Interviewer: The target is the hydrogenase assembly protein HypC from Actinomycetes: MCLAIPGRITDRWVEPDGAIVAEIDFAGESRTAKLNFLPDLQVGDYVIVHAGFALTRVPADQVTQVMSAMQDAGVVDADGAIAHDARIGL

The starting design is an 87-residue minibinder: DSSGEVISKKDLNKFLRTVRRFHEILAKAEYSKNDYYEAKRMLREMEKLYEKYKNIKDPAYSKYLEDFLEALPHIIMELKIFIKMLQ

Modelled complex:
Amino acid sequence: MCLAIPGRITDRWVEPDGAIVAEIDFAGESRTAKLNFLPDLQVGDYVIVHAGFALTRVPADQVTQVMSAMQDAGVVDADGAIAHDARIGL
Amino acid sequence: DSSGEVISKKDLNKFLRTVRRFHEILAKAEYSKNDYYEAKRMLREMEKLYEKYKNIKDPAYSKYLEDFLEALPHIIMELKIFIKMLQ
Repeated sequence: MCLAIPGRITDRWVEPDGAIVAEIDFAGESRTAKLNFLPDLQVGDYVIVHAGFALTRVPADQVTQVMSAMQDAGVVDADGAIAHDARIGL
Repeated sequence: DSSGEVISKKDLNKFLRTVRRFHEILAKAEYSKNDYYEAKRMLREMEKLYEKYKNIKDPAYSKYLEDFLEALPHIIMELKIFIKMLQ
């Protein structure tokens, strides 16, 4: 089980089959995700990614609040990783 | 001109609005009893959506269906975990 942390879109392209793909920076780690559900996302936007899809736009001024709330709930630890004992045992 | 949405627009919008609302709840500084019950309602709605579409086997149809069926179980799992954390 994984909760996605907010990431910032650093690159965006459209593949021949119509898929919209983005390179996304998660606190220094880069990953790709599809933007097909939110195709108006642009480079610089912050998103929450689940299962390789950007599903939620996060206003840039709310990024710290989102991370802090996840950490306070024990869902995400200080490193942005999912808190192991809070998820698996429940 | 193409007509054949495998996923109804209503169901797709419900999924996306639910994910957005769930993340809004997650971003709160503290959680209320209403947040717990709202998450339980969202879980039931997402489980119903998954059951509705999980057996549709027309892979020539829509990329949205494949993407939807891949993403939805993760949202369901995250809702279950959040609910358990608040109990």

Where do they meet?

Designer: Binder helices 2 and 4 cover the target's hydrophobic I48, F53 and L55 on strands and F37 on a loop, beside its polar K34, H50 and T56. Structures and outcomes here all come from computation, not from an assay.

Interviewer: What impact does the binder substitution L16F have on binding strength?

Designer: Predicted strength decreases. L16 in helix 2 rests against target F37, and the mutant has no reliable pose. The ring may be too bulky, and leucine stays.

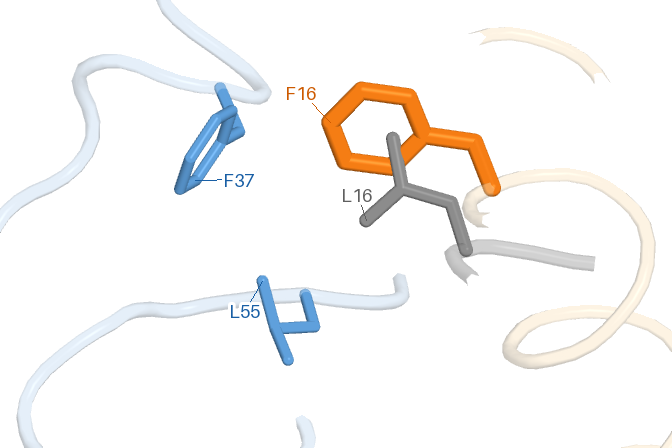
L16F near target F37 and L55, with the old side chain gray, the new one orange and target residues blue. Throughout, dashed lines are the polar contacts of just the one model drawn; the text goes by what most predictions agree on, which may be fewer bonds.

Interviewer: Which way do S3P and D67M shift affinity?

Designer: Upward, by prediction, so both enter the working design. Position 3 in helix 1 makes no steady contact. In helix 4, methionine gives up a salt bridge to target K34 but touches target A19, K34, N36, F37 and F53. The pose shifts, bringing binder F68 onto target F37 and binder A71 onto target F53. Broader packing may help, though neither substitution is isolated.

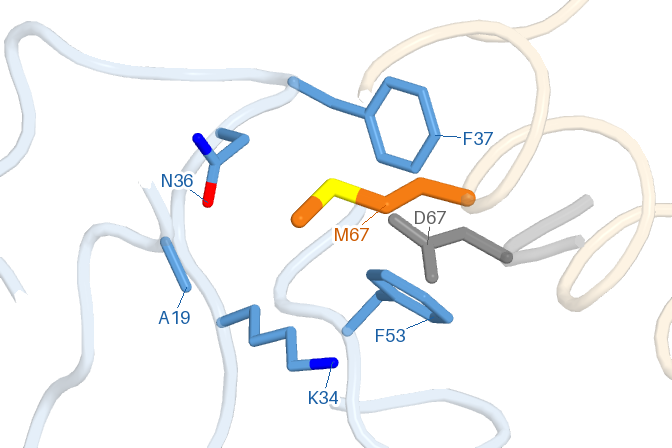
D67M with target A19, K34, N36, F37 and F53.

Interviewer: Do M67A and A71R weaken or strengthen the grip?

Designer: They greatly weaken the predicted grip, leaving no dependable pose, and are dropped. Alanine probably loses much of methionine's packing, while arginine puts a long, charged chain where A71 meets target F53. Either could be responsible.

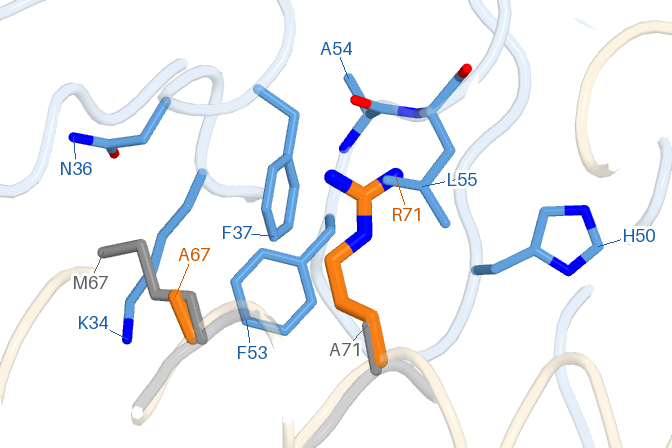
M67A and A71R laid onto the earlier pose, near target K34, F37 and F53.

Interviewer: If the working design acquires Y64T and E78Y, where does binding move?

Designer: Downward in the prediction, so neither stays. In helix 4, Y64 lies against target N36 and E78 hydrogen-bonds to target H50. The mutant's placement is uncertain, but it may sacrifice either contact.

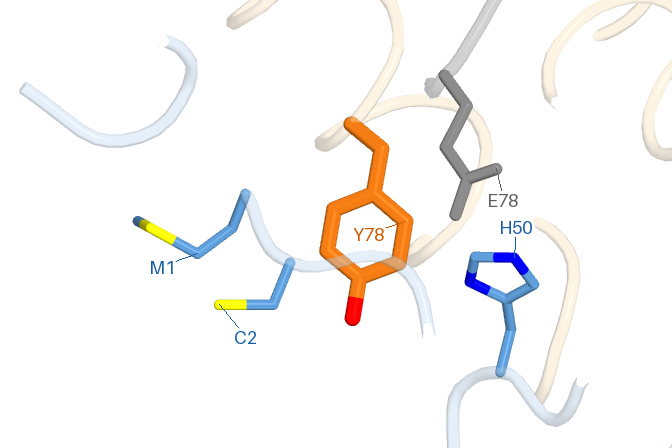
E78Y with target M1, C2 and H50.

Interviewer: With Y36L, does the binder become more or less sticky?

Designer: It is predicted to be about equally sticky, and tyrosine stays. Neither side chain at this helix 3 position steadily touches the target. Binder L26 and F82 pick up target M1 without evident benefit.

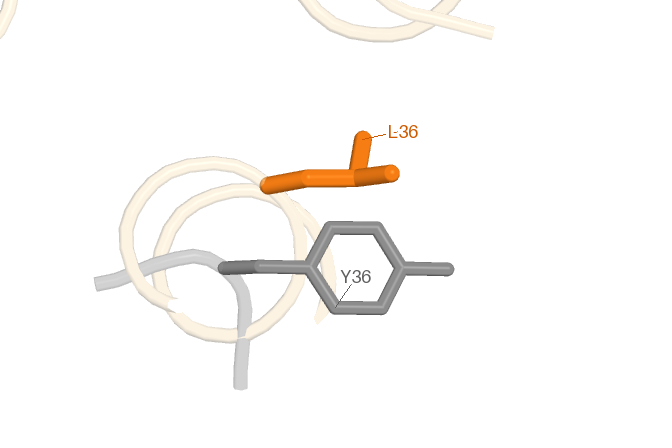
Y36L, with no target residue close enough to draw.

Interviewer: Is a mutant with E78L and I81F likely to gain or lose affinity?

Designer: It is expected to lose affinity and is set aside, with no trustworthy pose. Leucine cannot make E78's hydrogen bond to target H50, while I81, further along helix 4, has no steady contact to lose. Both mutants replacing E78 fare worse, suggesting the bond matters, though each carries another substitution.

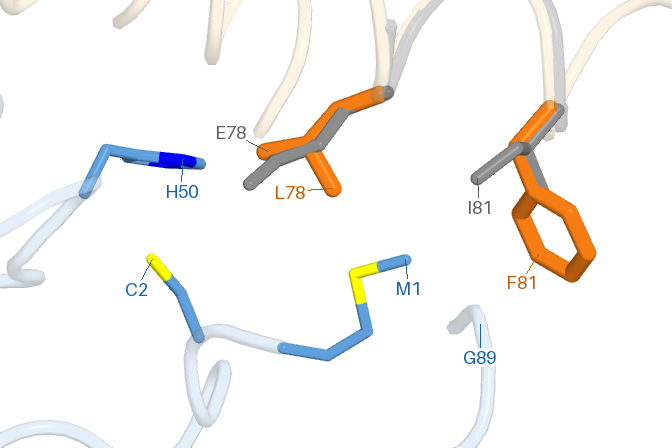
E78L and I81F laid onto the earlier pose, near target M1, C2, H50 and G89.

Interviewer: How do L16D and K63E affect binding strength?

Designer: Computed strength decreases sharply, so both are rejected. No clear pose emerges. L16 grazes target F37, L38 and L55, an oily setting for aspartate. K63 in helix 4 forms a salt bridge with target D17, which glutamate would presumably repel, despite removing a like charge near target K34.

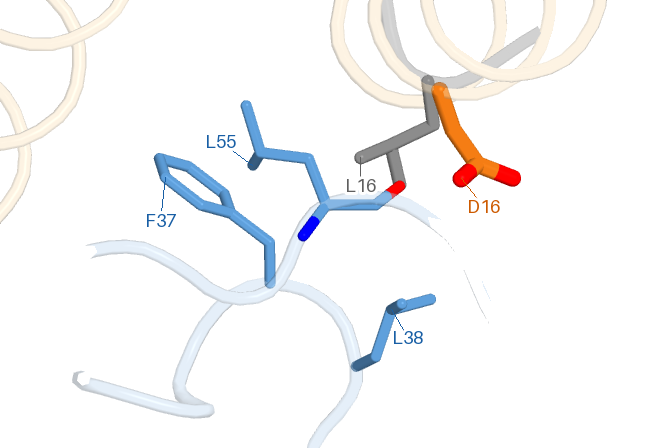
L16D laid onto the earlier pose, near target F37, L38 and L55.

Interviewer: Predict the direction in which A27S and P73A shift affinity.

Designer: Modelled affinity rises, and both carry forward. Serine in helix 2 brushes target L3, where alanine has no steady contact, and position 73 has none either way. Binder E78 gains packing against target H50, binder M67 loses target F37, and binder K63 no longer sits near target K34. Removing proline may steady helix 4, but the contacts don't settle the cause.

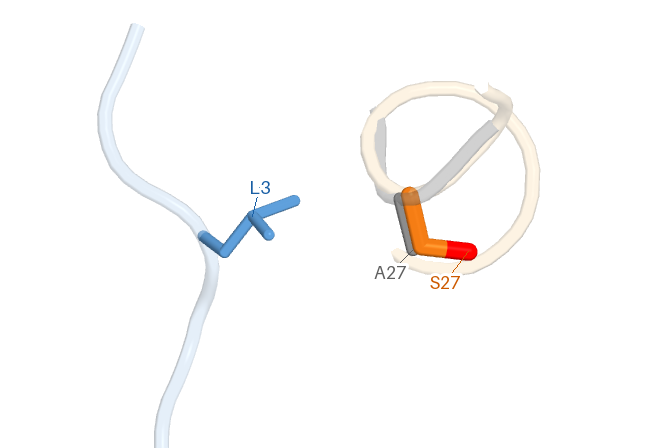
A27S near target L3, with the old binder laid onto the new pose.

Interviewer: Do F15Y and H74Y strengthen or weaken the grip?

Designer: They weaken the predicted grip severely, and neither is kept. F15 in helix 2 sits on target L55, and H74 in helix 4 on target A51. The mutant cannot be placed reliably, so a buried hydroxyl at 15 or crowding at 74 is only a guess.

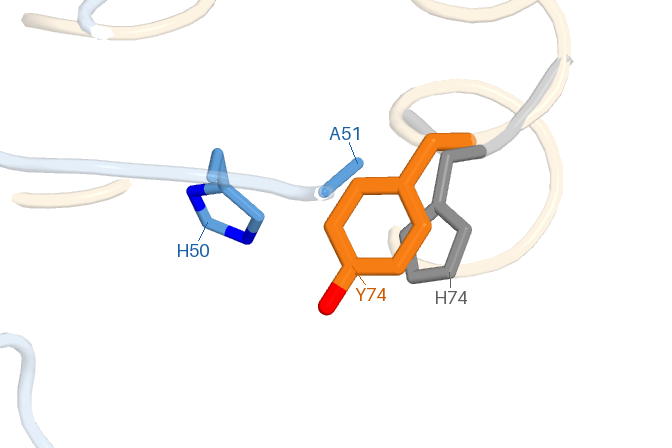
H74Y laid onto the earlier pose, near target H50 and A51.

Interviewer: Suppose the working design takes L12K and F22Q. Where does binding go?

Designer: Downward, by prediction, so both helix 2 substitutions are dropped. Lysine keeps leucine's contact with target F37 and adds a hydrogen bond to its backbone, while position 22 never steadily engages the target. Target H50 gains binder V19 but loses binder I75. These contacts don't clearly explain the drop; losing two hydrophobic residues might loosen the binder's fold.

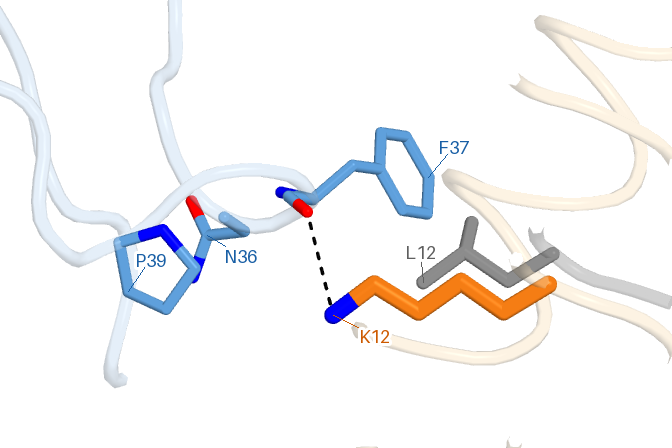
L12K with target N36, F37 and P39.

Interviewer: Does H23D make the binder more or less sticky?

Designer: Stickier, in the prediction, and it joins the working design. H23 in helix 2 hydrogen-bonds to target H50 and T56 in the starting design, but by now only lies against target A4 and I48. Aspartate keeps the I48 contact and recovers both bonds, plausibly because a short acceptor suits those partners. Binder V19, M67 and I75 gain target H50, F37 and L55 respectively, while binder E78 loses its packing against H50.

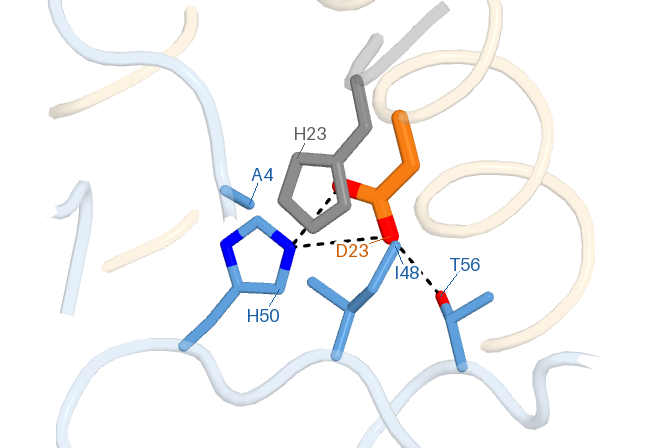
H23D with target A4, I48, H50 and T56.

Interviewer: Assess whether Y64V gains or loses affinity.

Designer: It loses a great deal of predicted affinity, so tyrosine stays. Its ring covers target N36 and F37, whereas valine makes no lasting contact. Binder M67 also loses target K34, and binder I75 loses target L55. The ring's reach appears to anchor the binder on this loop.

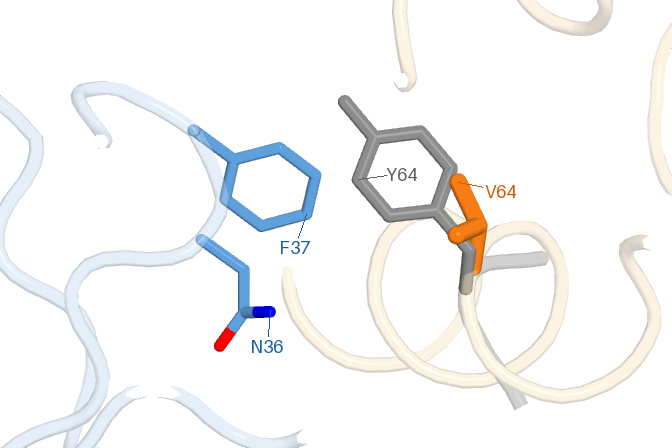
Y64V with target N36 and F37.

Interviewer: What is the impact of M42G and M67D on binding strength?

Designer: Predicted strength increases, and both are kept. Position 42 in helix 3 has no steady target contact before or after. Aspartate 67 trades methionine's broad packing for the original salt bridge to target K34, still touching target F53, and binder V19 loses target H50. Swaps in both directions at 67 thus accompany gains, each with a different companion and background, so neither residue is shown to be superior.

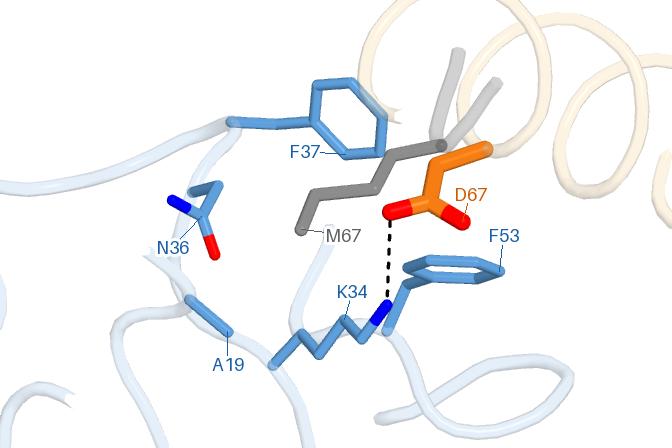
M67D with target A19, K34, N36, F37 and F53.

Interviewer: In which direction do M46I and I56V shift affinity?

Designer: Neither; computed affinity is about unchanged, and they are left out. Position 46 in helix 3 and position 56 in a loop lack steady target contacts in both versions.

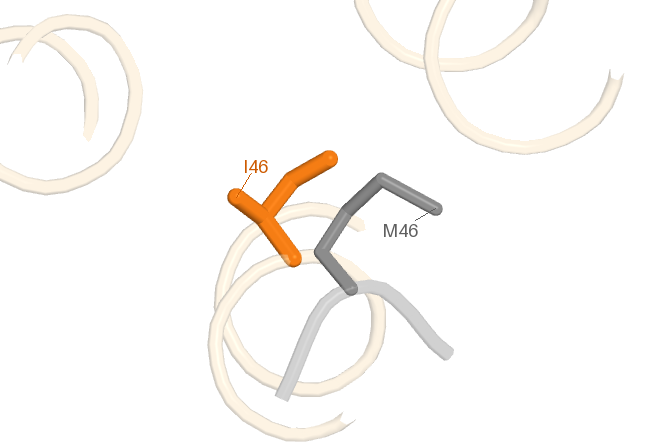
M46I, with no target residue close enough to draw.

Interviewer: Does R20Q weaken or strengthen the grip?

Designer: The predicted grip is essentially unchanged, so arginine remains. Both side chains lean from helix 2 onto target T56, suggesting the charge is dispensable. Binder D23 adds packing against target H50, to no clear effect.

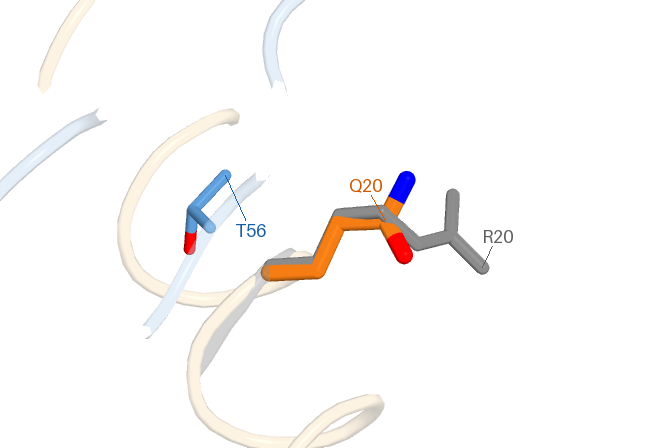
R20Q with target T56.

Interviewer: If the working design acquires R20Q together with M77R, where does binding move?

Designer: It stays about flat in the prediction, and neither is adopted. Glutamine again touches target T56, and position 77 in helix 4 has no steady contact either way. Binder L26 gains target M1, while binder E78 loses its hydrogen bond to target H50, so that bond may not be essential here.

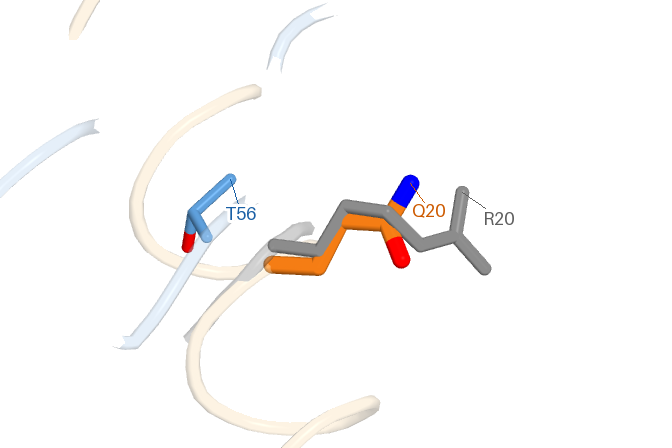
R20Q beside target T56.

Interviewer: With F68M and H74T, is the binder more or less sticky?

Designer: Less sticky, by prediction, so both are discarded. In helix 4, methionine keeps phenylalanine's contact with target F37. Threonine keeps target A51 but loses histidine's contact with target H50, which binder E78 now presses against. Losing either ring could account for the drop.

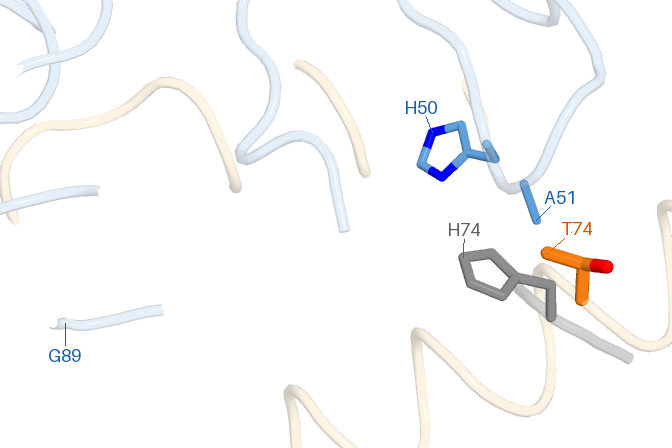
H74T with target H50, A51 and G89.

Interviewer: Which design is best overall?

Designer: The one carrying S3P, H23D, A27S, M42G and P73A, with position 67 back at aspartate. Its interface is confidently modelled, and it is predicted to bind far better than the start: DSPGEVISKKDLNKFLRTVRRFDEILSKAEYSKNDYYEAKRGLREMEKLYEKYKNIKDPAYSKYLEDFLEALAHIIMELKIFIKMLQ

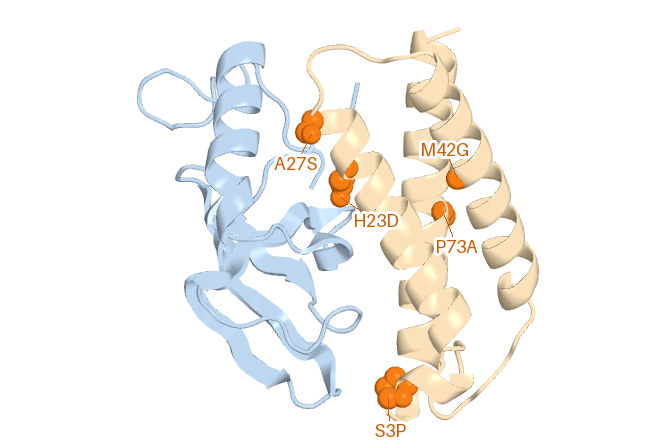
The final complex, target pale blue and binder pale orange, with side chains that differ from the start as orange spheres.

Interviewer: What does this target want from a binder?

Designer: The predictions favor hydrophobic cover with a few well-placed polar partners. Single substitutions give the clearest evidence: aspartate at 23 for target H50 and T56, tyrosine over valine at 64 for target N36 and F37, and leucine over phenylalanine at 16.

Around these, binder L12 and F68 cover target F37, binder F15, L16, V19 and I75 cover target L55, and the small binder A71 meets target F53. Binder H74 and E78 engage target H50, while position 67 accommodates either aspartate, pairing with target K34, or methionine.

Paired substitutions argue more tentatively against charges at 12, 16 and 71, charge reversal at 63, tyrosine at 15, and tyrosine or threonine at 74. They also favor keeping glutamate at 78 over leucine or tyrosine.